Editing a minibinder against an ArsR/SmtB family transcription factor

The target is a metalloregulator ArsR/SmtB family transcription factor from Spirochaetota.

Target sequence: MDFETEDECKILIIHEDRVIKARRDMPDEKLLQKAGDFFKALSDPARIKIVNALSSTEMCVCDLTAVLNMNQPAVSQHLRTLKQAGIVTFRKDGKVVYYSLHDEETKSIHEKVMRHINAEKE

Starting binder sequence: QRTFKNMEELYNFLEKKIEEFYEEVMRRGDDEDSDAILFMELMDALYDEVEDDENAKELFKELAEDEEFVRLLQRFMRRLRRERRRRRQ

Here is the predicted structure of the unmutated complex.
């Protein structure tokens, strides 16, 4: 058992086996930071709209401006944020740049989140 | 570190950066990139100028919605397209 005492639970018995396992199973800081950046990129309704639009089909920036009723620089800024977080990717097709969700796993995550939030309407 | 008091200061700064981007594209002479790719590169370059400063990022977020700035970008892209076409002729 290996835990710091002075600023932690001084009087109570912690569940040491649970604490040891949680510490052992903790991902490294790089992975935790990437996970945080992923959720931060999704913390904006405009970016959720983009992800939702791209879950159905790939789109260029002009398509997204029409879907979102936003101007092109604003959409491009959101796409950069999503791209840097690894949520969207793009491909060149002649003179057009098409954006899509990075992979099927990203699409599945989005769909699960939307279902979860929607399921508890009372 | 450069700080900006308002959107006008950021606008004037980014206008200079837009011109620097133009000179780079014209010097490079790459005729294969589409307008969509060049616009993506331009927006990346402008965002790079502000991404380390939270105040500048907030101003840029507002500026991206500003009609005058949008028109500046549109005029720039029309100019770039025209000049690249002229060079190919």
């Amino acid at each position: 058992m290996d835990f710091e005492t002075e600023d932690e639970c001084k009087i109570l018995i912690i569940h040491e086996d649970r604490v040891i396992k949680a510490r052992r199973d903790m991902p490294d800081e790089k992975l935790l930071q990437k996970a945080g950046d992923f959720f931060k990129a999704l913390s904006d309704p405009a970016r959720i709209k983009i992800v939702n639009a791209l879950s159905s089909t790939e789109m260029c920036v002009c398509d997204l401006t029409a879907v979102l009723n936003m101007n092109q620089p604003a959409v491009s800024q959101h796409l950069r944020t999503l791209k840097q977080a690894g949520i969207v990717t793009f491909r060149k097709d002649g003179k057009v740049v098409y954006y899509s969700l990075h992979d099927e796993e990203t699409k599945s995550i989005h769909e699960k989140v939307m279902r979860h939030i929607n399921a508890e309407k009372e | 570190q450069r700080t900006f008091k308002n959107m006008e200061e950021l606008y004037n700064f980014l206008e200079k950066k837009i011109e620097e981007f133009y000179e780079e594209v014209m010097r490079r002479g790459d005729d294969e990139d589409s307008d969509a790719i060049l616009f993506m590169e331009l927006m990346d370059a402008l965002y790079d100028e502000v991404e380390d400063d939270e105040n500048a990022k907030e101003l840029f977020k507002e500026l991206a919605e500003d009609e005058e700035f949008v028109r500046l970008l549109q005029r720039f892209m029309r100019r770039l397209r025209r000049e690249r076409r002229r060079r190919r002729q």

All structures and effects on binding described here come from computer modelling, and none has been measured.

The first round tries I37E+D44E+Y47E+E65K on the binder, and affinity for the target will probably decrease. In the starting design, binder I37 rests on target K92 and V97, binder D44 forms salt bridges with target R80 and K83, and binder Y47 lies against that same arginine. The variant cannot be placed reliably, so its contacts are unknown. Trading packing side chains for glutamate may cost more than the added charge recovers, but no single edit can be blamed.

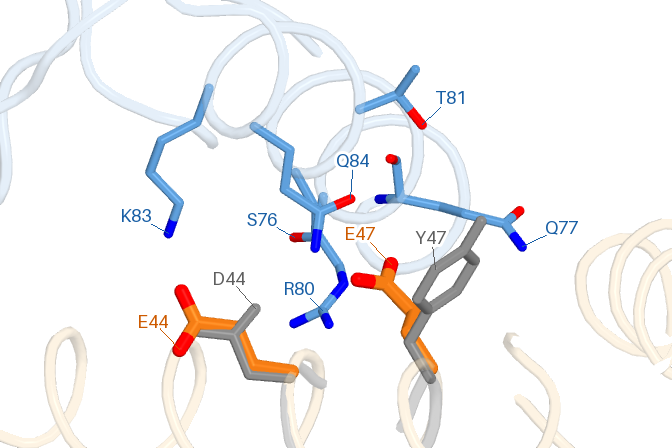
Y47E and D44E are laid onto the earlier pose near target R80 and K83, with old side chains in gray, new ones in orange and target residues in blue. These views use one predicted model apiece and draw its polar contacts as dashes; only those that persist from model to model count as bonds in the text.

When S34Y+F39L+M40V is applied in round two, contact with the target should weaken. Binder S34, in a loop, hydrogen bonds to the backbone of target K95. On the binder's second helix, F39 covers target Q72 and P73, and M40 reaches target F90. No dependable arrangement emerges after the edits, perhaps because the loop is crowded or the smaller helix side chains fall short. The starting sequence remains the working design.

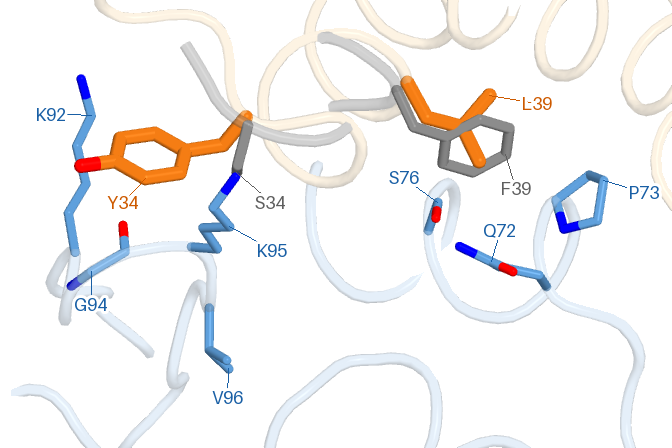
S34Y and F39L are overlaid on the earlier pose beside target Q72, P73 and K95.

In round three, A36L leaves the predicted hold on the target looser. Binder A36, on the second helix, only grazes target K95 and V97, and with leucine there the binding mode becomes uncertain. A bulky, purely nonpolar side chain seems a poor match for this spot, and the edit is dropped.

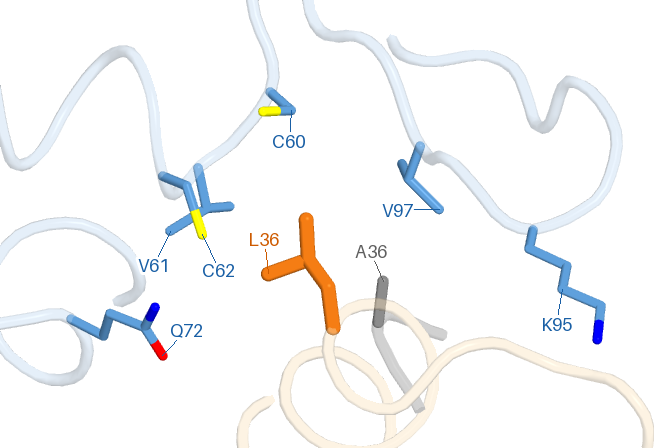
A36L is shown with target C60, V61, K95 and V97.

With Y47F+F60M+A64V in round four, affinity is predicted to increase greatly. Where the binder's tyrosine leaned on target R80, F47 lies across target S76, Q77 and R80. On the binder's third helix, V64 keeps the alanine's contact with target P73, adds target A74, and makes a backbone hydrogen bond to target N71. Binder M60 only skims target Q77, which the phenylalanine had covered, and binder I37 loses target V97. Closer nonpolar fit at binder positions 47 and 64 plausibly outweighs those losses, though the edits are not tested separately. All three enter the working design.

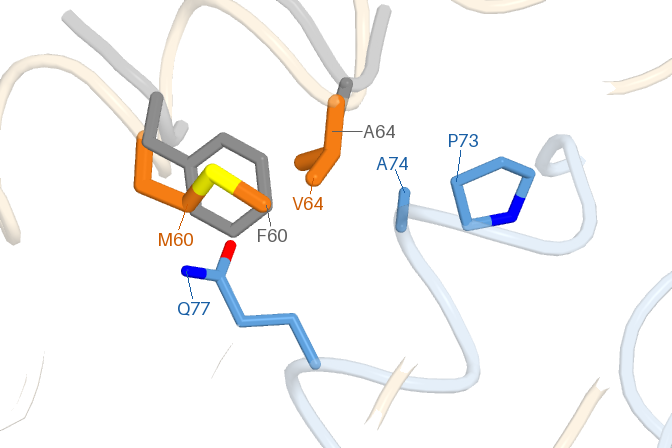
A64V and F60M appear beside target P73, A74 and Q77.

Round five applies F47W+E51K+K61A+E65L, and contact should weaken sharply. Binder E51 has a salt bridge to target R80 and a hydrogen bond to target Q84, while binder K61 and E65 are peripheral. The variant has no trustworthy placement. Lysine could repel target R80, and tryptophan could be too large for the space binder F47 fills, but either explanation is an inference. The set is discarded.

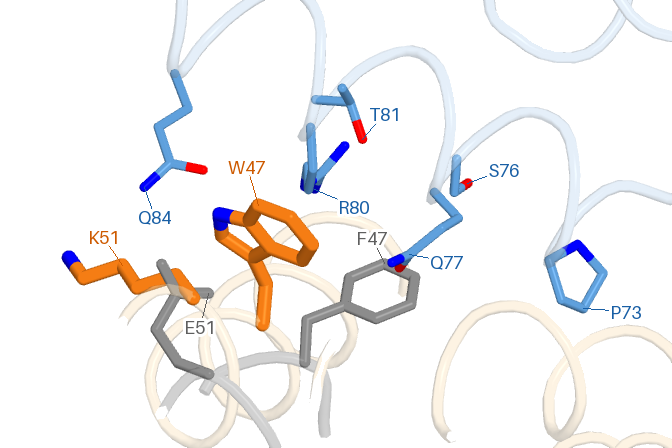
F47W and E51K are drawn with target Q77, R80 and Q84.

M43R, in round six, leaves the modelled hold far looser than in the working design. Binder M43 sits against target P73 and S76, and the arginine variant finds no clear seat on the target. This single edit suggests that the site needs nonpolar packing and copes badly with a positive charge near target R80. Methionine stays.

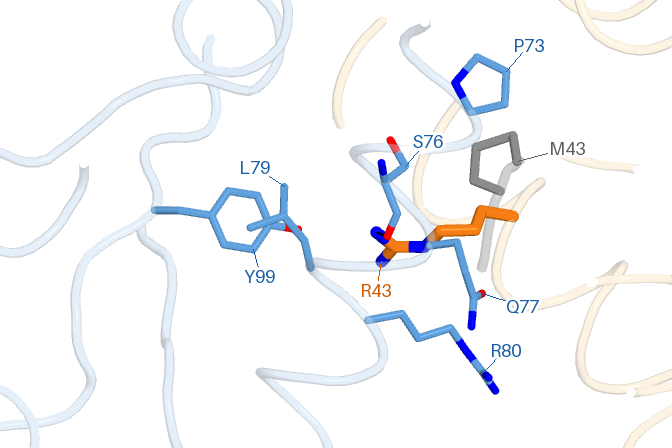
M43R is shown among target P73, S76 and R80.

With M40E in round seven, affinity will probably stay put. Binder M40 lies on target F90 and V97, whereas the glutamate touches target V61 and hydrogen bonds to target S76. The new polar contact seems roughly to repay the lost hydrophobic packing, and the edit is not taken up.

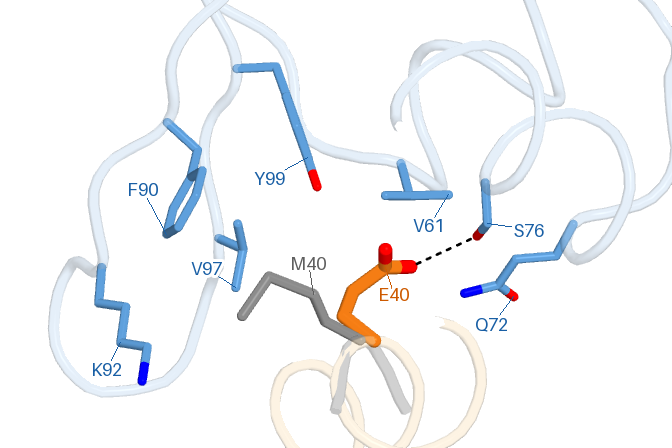
M40E appears with target V61, S76, F90 and V97.

When round eight applies S34G+M40L+F47V, contact should weaken greatly. The modelling cannot settle where this variant sits. Valine probably cannot span target S76, Q77 and R80 as the ring of binder F47 does, and glycine may loosen the binder loop that meets target K95. Their effects cannot be separated from that of the leucine, and none of the edits is kept.

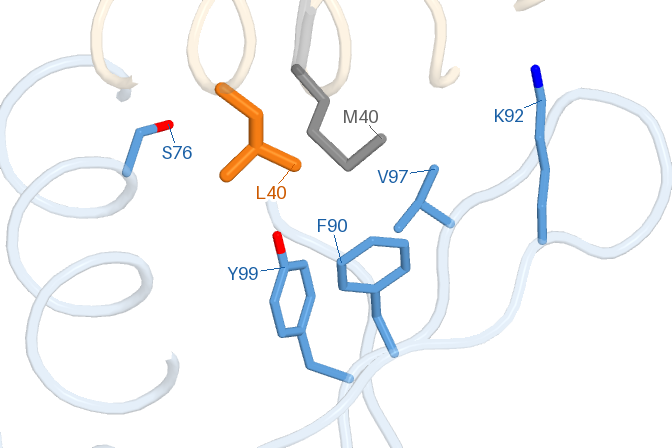
M40L is drawn near target F90, K92 and V97.

A36N, in round nine, leaves the predicted hold about as it was. Unlike the small alanine, the asparagine rests on target V96 and hydrogen bonds to the backbone of target V97. An amide suits the exposed backbone of a strand, which may be why it is tolerated where leucine is not. Elsewhere, binder V64 loses its hydrogen bond to target N71, possibly cancelling the gain. The working design is unchanged.

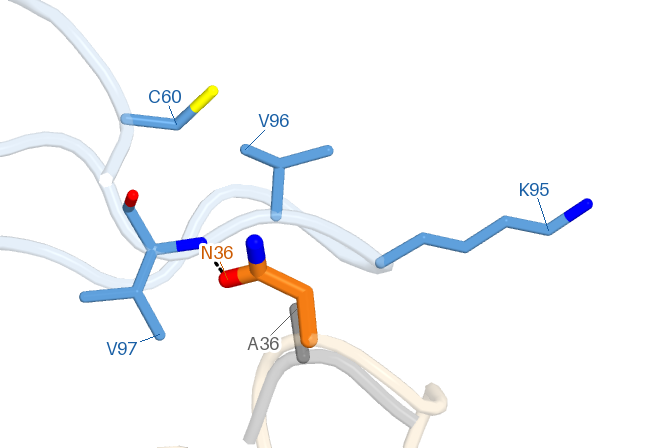
A36N is shown alongside target K95, V96 and V97.

With L73V in round ten, affinity will probably increase. Binder L73, on the fourth helix, presses against target P73, and the shorter valine touches that proline only lightly. The contacts do not explain the gain, although less bulk might let the neighbouring binder helices settle more comfortably. L73V joins the working design.

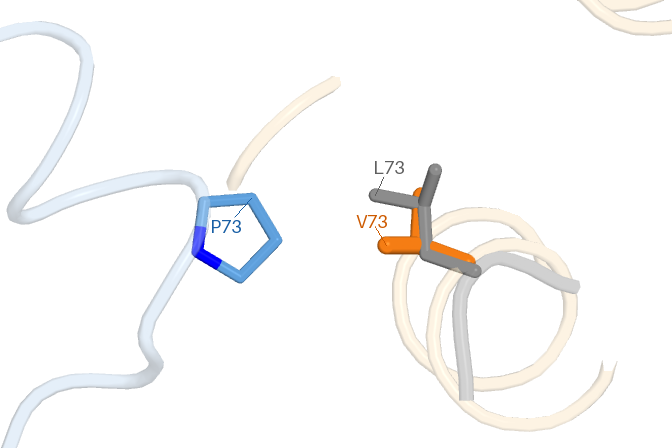
The binder's L73V is shown opposite target P73.

Round eleven applies A36S+F39M+K57R+E65M, and contact should weaken markedly. Of the binder residues replaced, only F39 is well engaged, lying on target Q72, while A36, K57 and E65 merely brush the target. That makes loss of the ring a suspect, but the variant yields no reliable complex in which to check. The edits are set aside.

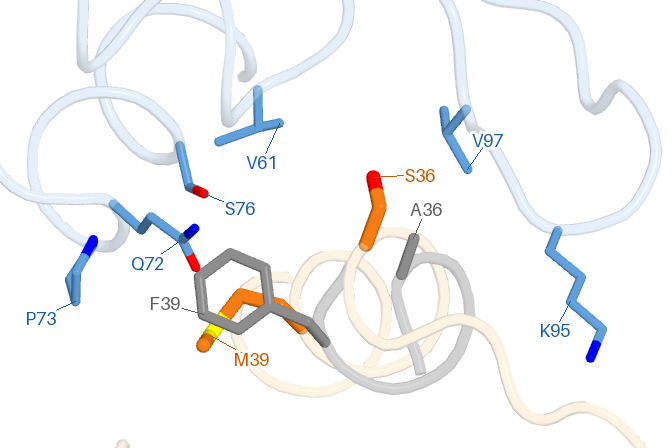
F39M and A36S are superimposed on the earlier pose near target Q72, K95 and V97.

In round twelve, M60P leaves the expected hold far looser. Binder M60 has only a glancing contact with target Q77, yet with proline the binder can no longer be docked convincingly. The likely cause is in the fold, since proline lacks the backbone amide hydrogen that a helix needs and may distort the binder's third helix. The edit is rejected.

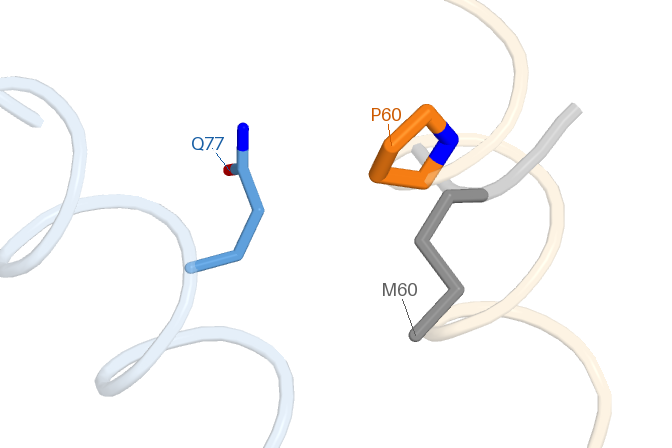
M60P appears next to target Q77.

With S34E+F39L+M60I in round thirteen, affinity will probably fall steeply. The edits replace the serine at target K95 and the ring on target Q72, and put a beta-branched residue into the binder's third helix. The resulting placement is too uncertain to read, and the set is dropped. Every variant that alters binder S34 or removes the ring at binder position 39 has so far fared worse, though always alongside other edits.

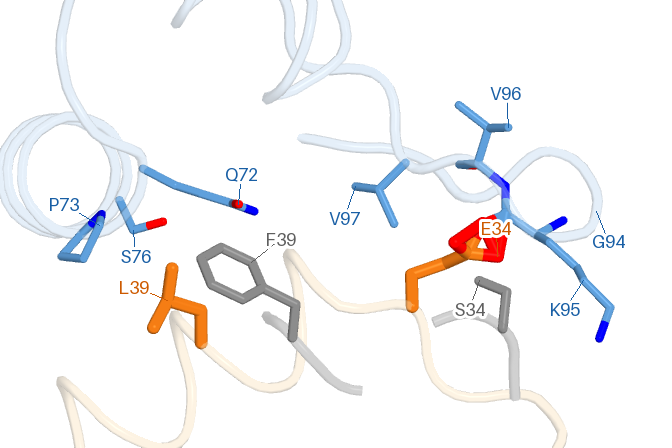
S34E and F39L are drawn with target Q72, P73 and K95.

When M40E is applied again in round fourteen, now with binder V73 present, contact should persist essentially unchanged. This time the glutamate gives up the methionine's contact with target F90 to lie along target V97 and hydrogen bond to target Y99. The partners differ from round seven, but the trade again looks even, and the working design stands.

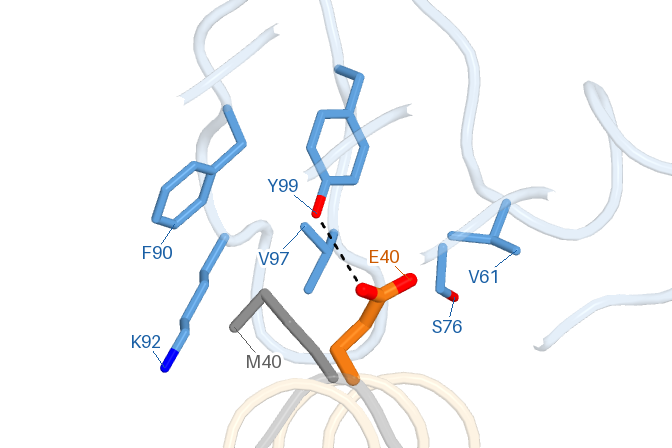
M40E is shown with target F90, V97 and Y99.

A36N+M40E+D44E+K61S, in round fifteen, leaves the predicted hold tighter. Binder N36 again meets target V96 and the backbone of target V97, while binder E40 lies against target V97 and Y99 and hydrogen bonds to the tyrosine. Binder E44 preserves the salt bridges to target R80 and K83. Binder S61 hydrogen bonds to target Q77, which the lysine hardly touched, and binder I37 picks up target K95. Since A36N and M40E were each neutral alone, the gain may come from their pairing, from the other two edits, or from several small effects together. All four are carried forward.

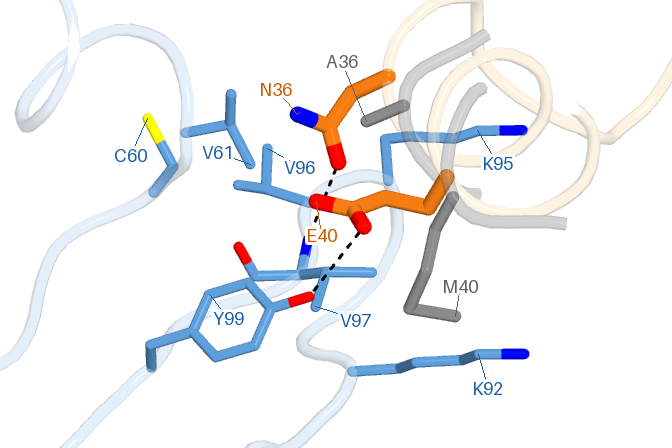
M40E and A36N appear beside target V96, V97 and Y99.

With D33A in round sixteen, affinity will probably stay where it is. Neither aspartate nor alanine at this binder loop position makes a lasting contact with the target, so the charge seems to matter little. The aspartate is retained.

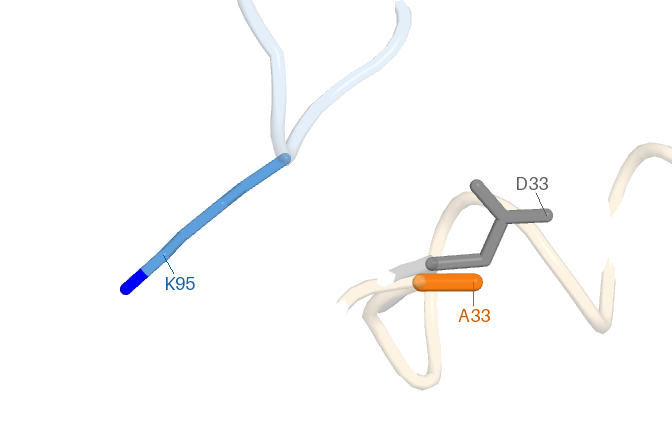
D33A is drawn with target K95.

When round seventeen applies F39I, contact should weaken. The isoleucine still meets target Q72, but the surroundings shift. Binder E40 exchanges its packing against target Y99 for target V61, and binder V64 gains target Q77 while losing its hydrogen bond to target N71. The ring may therefore help set how the whole binder sits, and the working design keeps it.

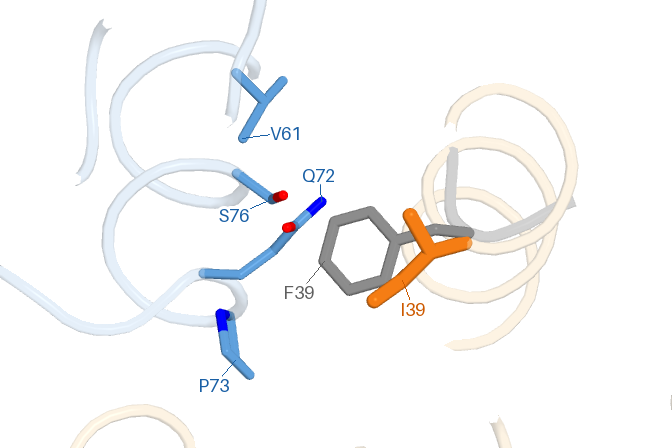
F39I is shown among target V61, Q72, P73 and S76.

In round eighteen, E32N+F39W+E44Y+E51Q leaves the computed hold much as it was. Binder W39 covers target P73 as well as Q72 and hydrogen bonds to target S76, and binder E65 gains a hydrogen bond to target N71. In exchange, binder Y44 and Q51 give up salt bridges for packing and a hydrogen bond, respectively, with target R80. Binder V64 loses its bond to target N71, binder V73 leaves target P73, and binder position 32 stays uninvolved. Gains and losses appear to balance, and the edits are not adopted.

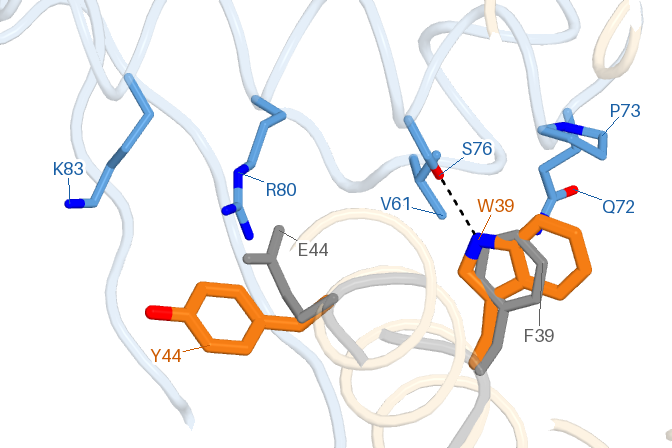
F39W and E44Y appear with target Q72, S76, R80 and K83.

The best design overall is the one from round fifteen, which carries A36N+M40E+D44E+Y47F+F60M+K61S+A64V+L73V. Its interface is modelled with confidence, and it is predicted to bind far better than the start.

Final binder sequence: QRTFKNMEELYNFLEKKIEEFYEEVMRRGDDEDSDNILFEELMEALFDEVEDDENAKELMSELVEDEEFVRLVQRFMRRLRRERRRRRQ

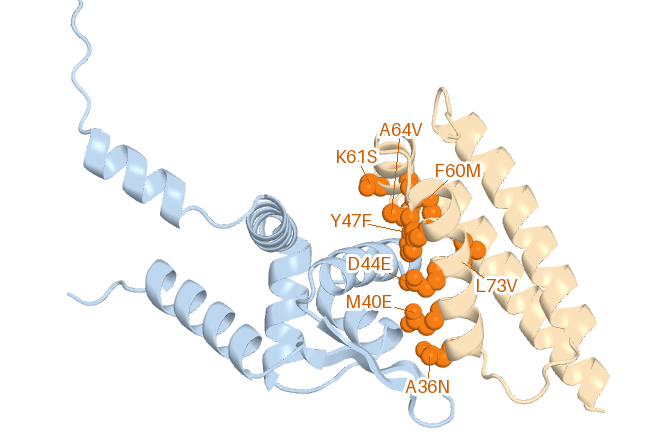
The whole final complex shows the target in pale blue and the binder in pale orange, with side chains that differ from the start as orange spheres.

The predictions favor a binder that lays well-fitted nonpolar side chains along the target surface from N71 to R80. On the binder, that means an aromatic ring at 39, methionine at 43, phenylalanine at 47 and compact valines at 64, 70 and 73. Beside this patch, acidic binder residues at 44, 48 and 51 pair with target R80, and the one at 44 also reaches target K83, although some of these salt bridges seem exchangeable for other contacts. Along the target stretch from K92 to Y99, the favored binder combines I37 with hydrogen bonding from S34, N36 and E40, while binder S61 serves target Q77. The polar edits show a predicted benefit only as a group.

The predictions argue against leucine at binder position 36, isoleucine at 39, arginine at 43 and proline at 60. Less certainly, because these edits came in combinations, they also discourage replacing binder S34, putting lysine at 51, or using glutamate, valine or tryptophan at 47.